# A nanobody against a GIY-YIG domain-containing protein

The target is a GIY-YIG domain-containing protein from Alteromonadaceae.

Target sequence: MAQSITANAGSTHQGSINTQWYLYLIENKLGQLYTGITTEPKRRIAQHRGELKGGAKALKGKSPLVFRAVFEVANKSEASKLEYAVKKMSRLQKDNIINKGQLNELPCIKSQFDV

Starting nanobody, numbered sequentially like the target: QVQLVESGGGLVQAGGSLRLSCAASGRLSDIIFLGWFRQAPGKERDIVAAISLNDGDTYYADSVKGRFTISRDNAKNTVYLQMNSLKPEDTAVYYCNAASLNLDTNKITFSWGQGTQVTVSS

Every structure here is computed, and every verdict on binding comes from a prediction about the interface, not from a measurement.

## CDR3 and CDR2 at the target's helices

Can you tell me whether arginine in place of the binder's Ile108 improves or worsens predicted binding? It worsens it greatly. Ile108, in CDR3, packs against the target's Ala85, Met89 and Leu103, and its backbone hydrogen-bonds to the target's Asn104. With arginine, no reliable pose emerges. A long, charged side chain probably cannot settle among these nonpolar neighbors.

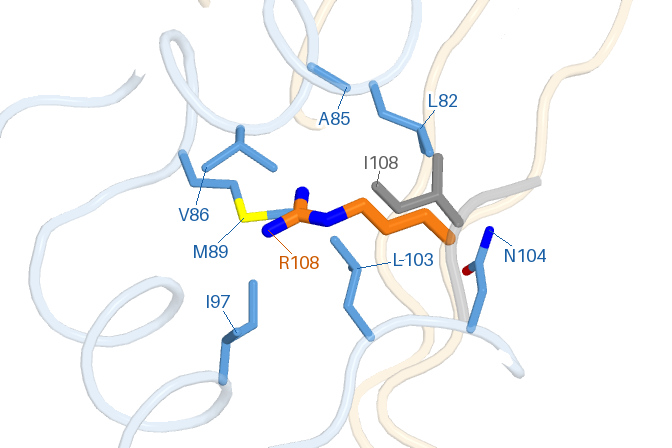
Arginine in place of Ile108, overlaid on the earlier pose near the target's Ala85, Met89 and Leu103, with the old side chain gray, the new one orange and target residues blue. Throughout, dashed lines are the polar contacts of just the one model drawn; the description keeps to bonds found in a majority of the models.

If the binder had isoleucine in place of Ala50, would binding suffer? No, it is predicted to improve. This CDR2 alanine lies against the target's Tyr84, whereas isoleucine packs against its Lys88. Lysine has a hydrocarbon stem below its charge, which the larger side chain plausibly covers. This candidate becomes the template, the design on which further mutations are made.

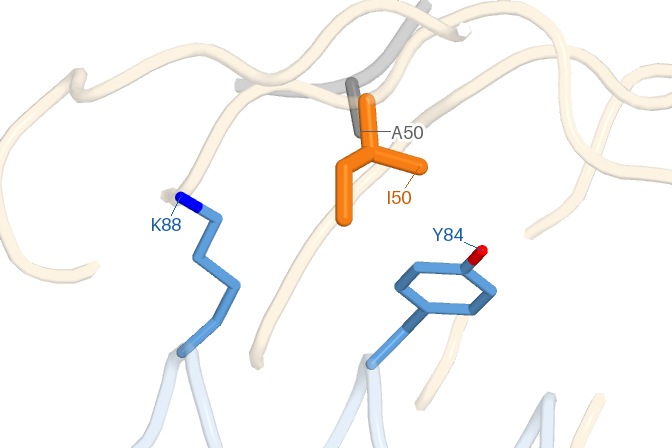
Isoleucine in place of Ala50, with the target's Tyr84 and Lys88.

Is predicted binding lower or higher with glycine in place of the binder's Asn106? Lower. This CDR3 asparagine hydrogen-bonds to the target's Asn96 and to the backbone of its Gln102 and Asn104, and rests against its Ile97. Glycine only grazes Asn104, and the pose shifts. The amide side chain seems to anchor the loop, and the template keeps it.

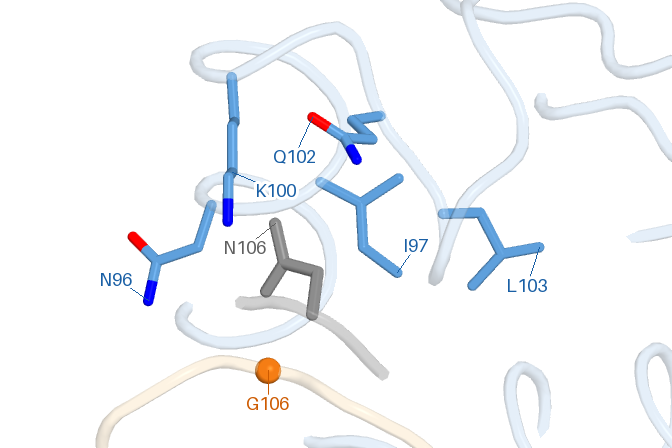
Glycine in place of Asn106, with the target's Asn96, Ile97 and Gln102.

Does proline in place of the binder's Leu101 improve predicted binding? No, it makes it much worse. Leucine, in CDR3, packs against the target's Met89 and Gln93, while proline hardly reaches either. The binder's Ile32 also loses the target's Lys88 and Met89. Proline restricts the backbone and has no amide hydrogen, so it may distort the loop too.

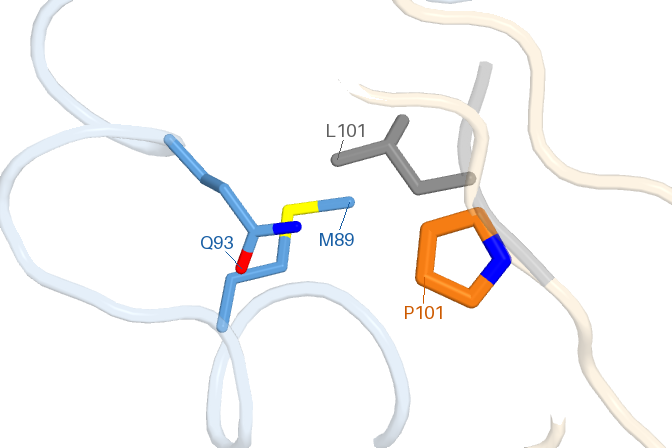
Proline in place of Leu101, with the target's Met89 and Gln93.

Could aspartate in place of the binder's Tyr59 cost it some grip? No, the predicted grip stays about as before. This CDR2 position trades packing on the target's Tyr84 for a salt bridge to its Lys88, while the binder's Ile50 picks up Tyr84. Gains and losses apparently balance, and the template keeps tyrosine.

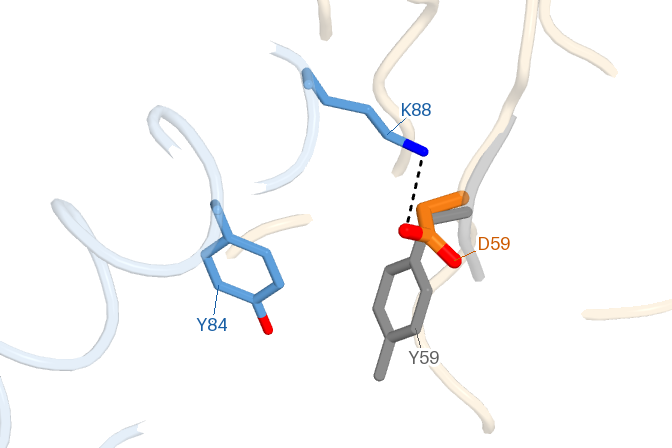
Aspartate in place of Tyr59, with the target's Tyr84 and Lys88.

Will the target be bound less tightly with valine in place of the binder's Leu101? No, more tightly, the prediction says. Valine gives up the target's Gln93 but keeps Met89, which proline nearly lost. The binder's Asp104 loses a backbone hydrogen bond, but its Ile32 gains the target's Ala85, Ile50 gains Tyr84, and Ser52 hydrogen-bonds to the Lys88 backbone. A shorter side chain that still reaches Met89 may let the other loops seat better. Valine joins Ile50 in the template.

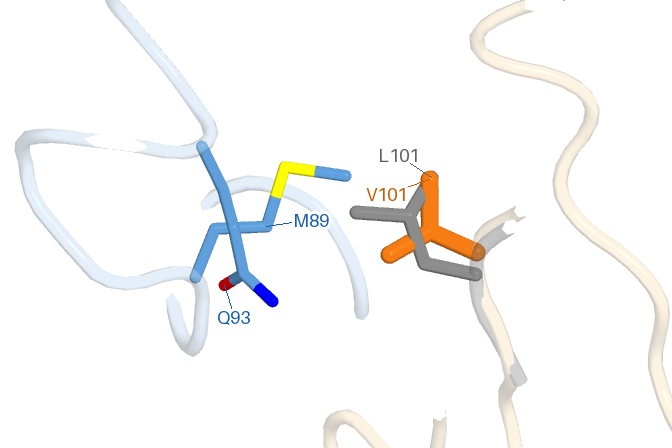
Valine in place of Leu101, with the target's Met89 and Gln93.

## The target's loop regions

Can you tell me whether tyrosine in place of the binder's Lys107 helps or hurts? It hurts predicted binding. The CDR3 lysine only brushes the target's Asn104 and Glu105, whereas tyrosine packs on both and hydrogen-bonds to Glu105. Yet the binder's Ile32 loses the target's Lys88 and Met89, and its Phe33 loses Lys88. The local gain seems to come at the expense of CDR1 packing, so lysine stays.

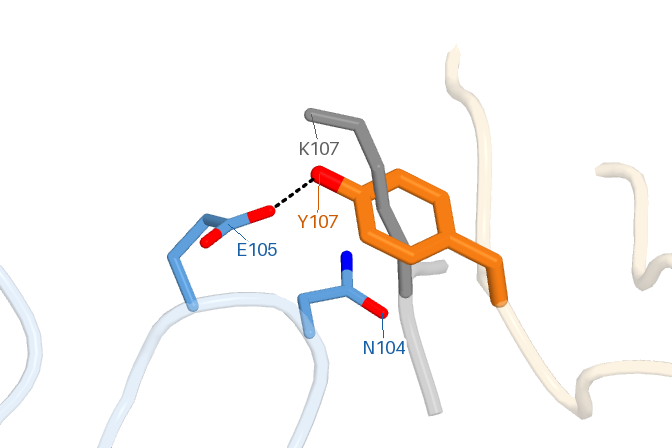
Tyrosine in place of Lys107, with the target's Asn104 and Glu105.

With threonine in place of the binder's Asn54, would binding suffer? Yes, the predicted loss is large. This CDR2 asparagine hydrogen-bonds to the target's Gln93 and Lys88 backbone. Threonine makes no lasting contact, the pose moves, and CDR1 loses its packing on Lys88 and Met89. Though polar, threonine probably lacks the reach and geometry to replace the amide.

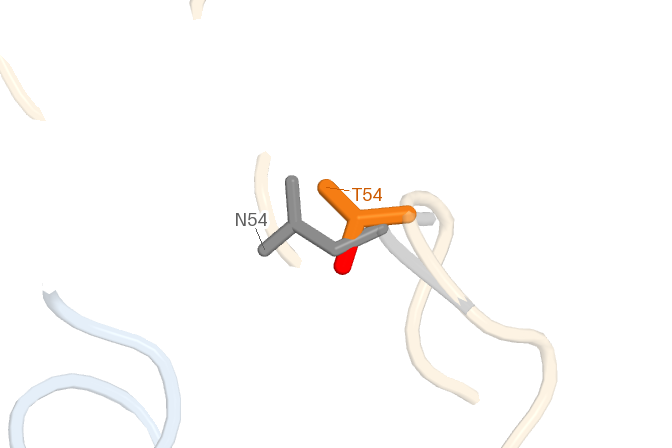
Threonine in place of Asn54, with the old binder overlaid on the new pose and no target residue near enough to draw.

Is predicted binding lower or higher with tryptophan in place of the binder's Asn106? Much lower. The ring packs against the target's Gln93, Asn96 and Lys100, but the asparagine's hydrogen bonds disappear. So do those from the binder's Ser52 and Leu103 to the target's Lys88 and Asn96, respectively. Bulk appears to be no substitute for well-placed polar groups.

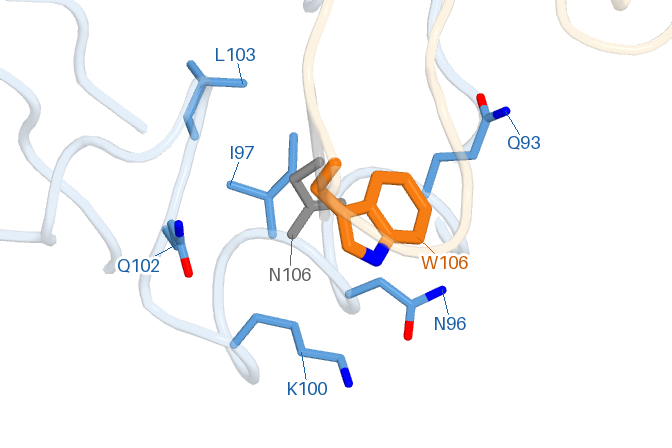
Tryptophan in place of Asn106, with the target's Gln93, Asn96 and Lys100.

Does alanine in place of the binder's Asn106 improve predicted binding? No, it makes it far worse. Alanine touches the target's Gln93 but keeps none of the hydrogen bonds, and packing elsewhere on the target's Lys88 and Met89 is lost. Glycine, alanine and tryptophan differ widely in size, so the likely common cause is the missing amide.

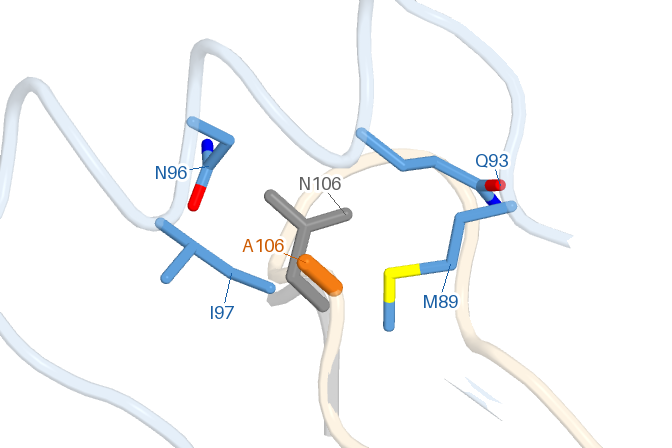
Alanine in place of Asn106, with the old binder overlaid on the new pose near the target's Gln93, Asn96 and Ile97.

## The nonpolar patch around the target's Ala85

Could arginine in place of the binder's Ile108 loosen the grip now that the template carries Ile50 and Val101? Yes, the predicted grip loosens sharply. Isoleucine here contacts the target's Leu82 as well as its Ala85, Met89 and Leu103, and arginine again yields no dependable pose. The mutations elsewhere do not appear to make this patch tolerate arginine.

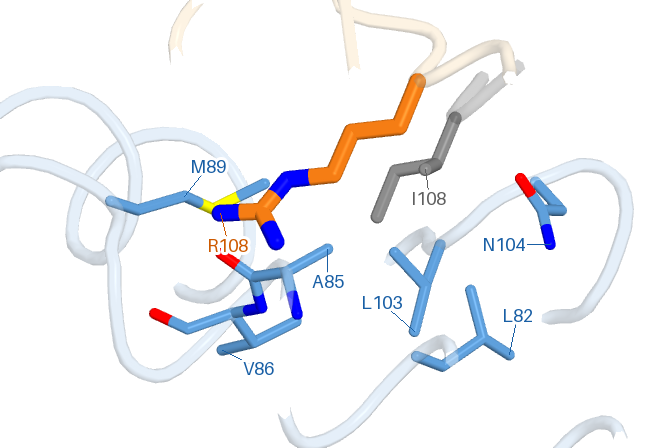
Arginine in place of Ile108, overlaid on the template's pose near the target's Leu82, Ala85, Met89 and Leu103.

Will the target be bound less tightly with serine in place of the binder's Ile108? Yes, far less tightly by prediction. Again the complex cannot be placed with confidence. Serine is small and uncharged, so crowding and charge cannot be the whole story at this position. Both replacements remove a branched hydrophobic side chain, which the patch seems to need.

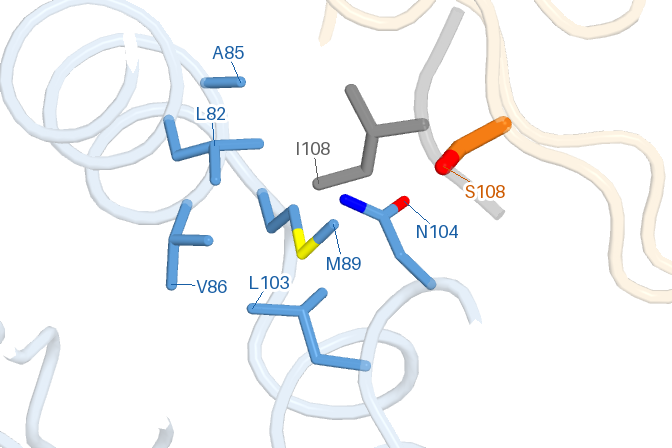
Serine in place of Ile108, overlaid on the template's pose near the target's Leu82, Ala85, Met89 and Leu103.

## The binder's loops around the target's Tyr84 and Lys88

Can you tell me whether tyrosine in place of the binder's Phe33 improves or worsens predicted binding? It improves it. In this CDR1 position, either ring packs against the target's Tyr84, Ala85 and Lys88. The added hydroxyl has no evident partner, so the contacts do not explain the gain. Tyr33 enters the template alongside Ile50 and Val101.

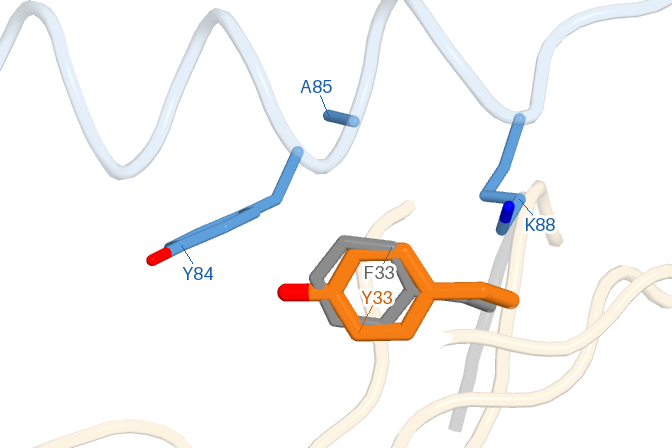
Tyrosine in place of Phe33, with the target's Tyr84, Ala85 and Lys88.

If the binder had glycine in place of Ser52, would binding suffer? Yes, it is expected to. This CDR2 serine packs on the target's Lys88 and hydrogen-bonds to its backbone, while glycine scarcely meets it. New backbone hydrogen bonds from CDR3 to the target's Lys100 apparently cannot make up for the lost hydroxyl.

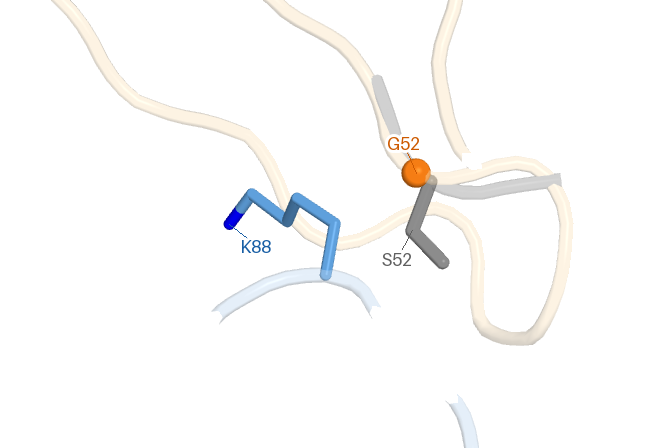
Glycine in place of Ser52, with the target's Lys88.

Is predicted binding lower or higher with leucine in place of the binder's Ile32? Much lower. Isoleucine, in CDR1, spans the target's Ala85, Lys88 and Met89, and leucine loses Met89. The binder's Tyr33 and Ile50 also stop packing on Lys88, and its Ser52 loses the hydrogen bond there. The two side chains are isomers, so the position of the branch probably decides how this cluster fits.

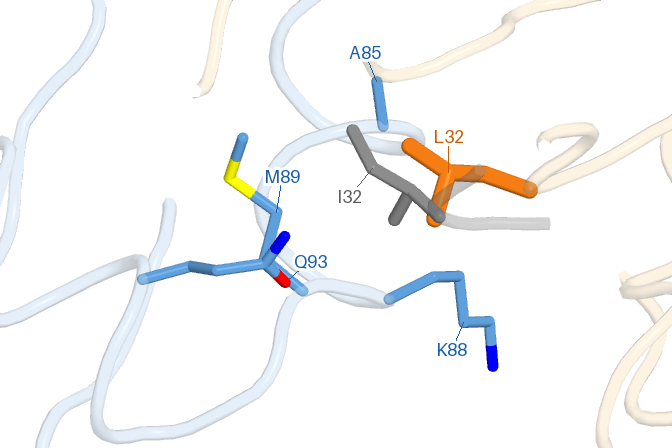
Leucine in place of Ile32, with the target's Ala85, Lys88 and Met89.

Does serine in place of the binder's Thr109 improve predicted binding? No, it is roughly neutral. Although this CDR3 position lies between the binder's Ile108 and Phe110, which both touch the target, neither threonine nor serine makes a persistent contact. Removing a methyl group here presumably matters little, and the template keeps threonine.

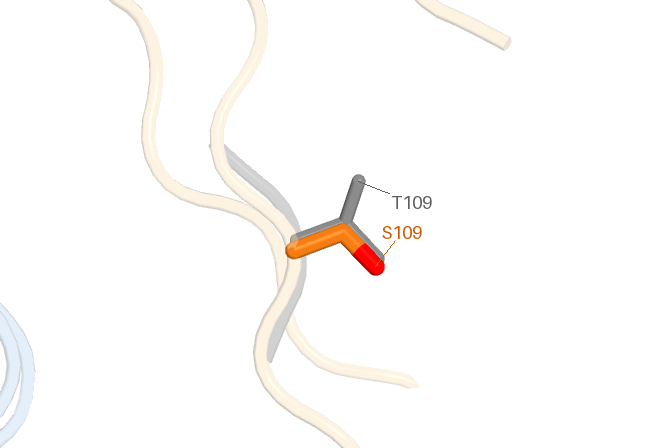
Serine in place of Thr109, with no target residue near enough to draw.

Could alanine in place of the binder's Ile50, restoring the starting residue, cost it some grip? Yes, the predicted grip is much weaker. Packing on the target's Lys88 gives way to a glancing touch on its Tyr84. The binder's Tyr59 also loses Tyr84, and its Phe110 loses the target's Leu82. This supports the idea that isoleucine fills space that alanine leaves open.

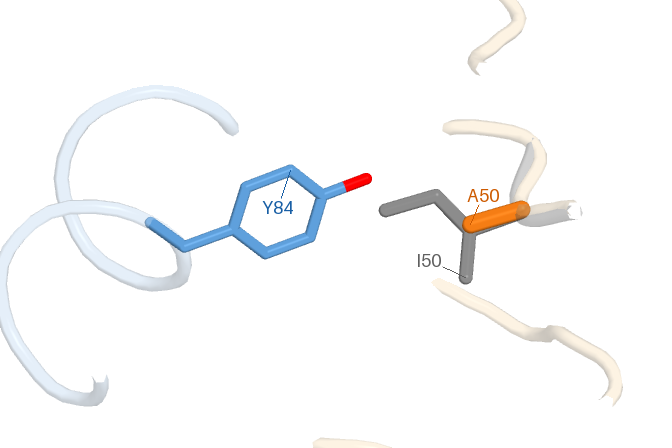
Alanine in place of Ile50, with the old binder overlaid on the new pose near the target's Tyr84.

Will the target be bound less tightly with glycine in place of the binder's Tyr59? Yes, less tightly in the model. Packing on the target's Tyr84 disappears, leaving only a faint contact with its Lys88. Aspartate, on an earlier template, offered a salt bridge in exchange for the ring. Glycine offers nothing comparable, which may explain the difference.

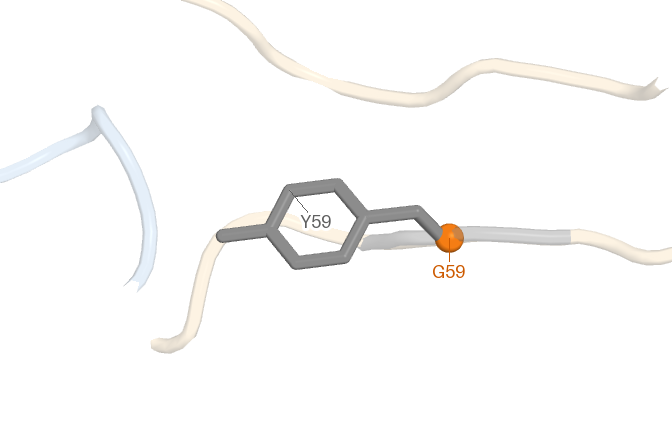
Glycine in place of Tyr59, with the old binder overlaid on the new pose and no target residue near enough to draw.

## The whole interface

The best design carries tyrosine in place of Phe33, isoleucine in place of Ala50 and valine in place of Leu101. It is predicted to bind far better than the starting nanobody, with a confidently modelled interface.

Final sequence: QVQLVESGGGLVQAGGSLRLSCAASGRLSDIIYLGWFRQAPGKERDIVAIISLNDGDTYYADSVKGRFTISRDNAKNTVYLQMNSLKPEDTAVYYCNAASVNLDTNKITFSWGQGTQVTVSS

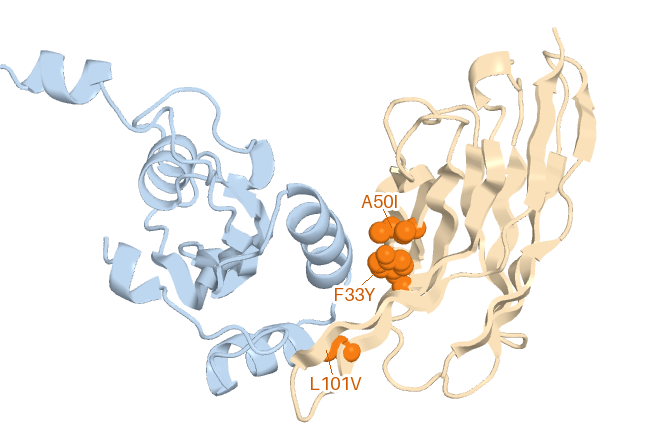
The final complex, with the target pale blue, the binder pale orange and the side chains that differ from the start as orange spheres.

So what does this target want from a binder? The predictions favor closely fitted packing around the target's Tyr84, Ala85, Lys88 and Met89. On the binder, that means isoleucine at 108 for the nonpolar patch, isoleucine at 32 and 50, tyrosine at 33 and the compact valine at 101. Binder position 59 seems to need a side chain that engages the target, whether tyrosine on Tyr84 or aspartate at Lys88. The binder's Ile47, Asp57 and Phe110 also make contacts, but their importance is untested.

The predictions also favor precise hydrogen bonding: the binder's Ser52 and Asn54 to the target's Lys88 backbone, its Asn54 to Gln93, and its Asn106 to the target's Asn96 and Gln102. They argue against giving up these polar groups, and against arginine or serine at binder position 108, proline at 101, leucine at 32, alanine at 50 and glycine at 59. They also warn against a gain at the edge, such as tyrosine at 107, when it comes with lost packing on the target's Lys88 and Met89.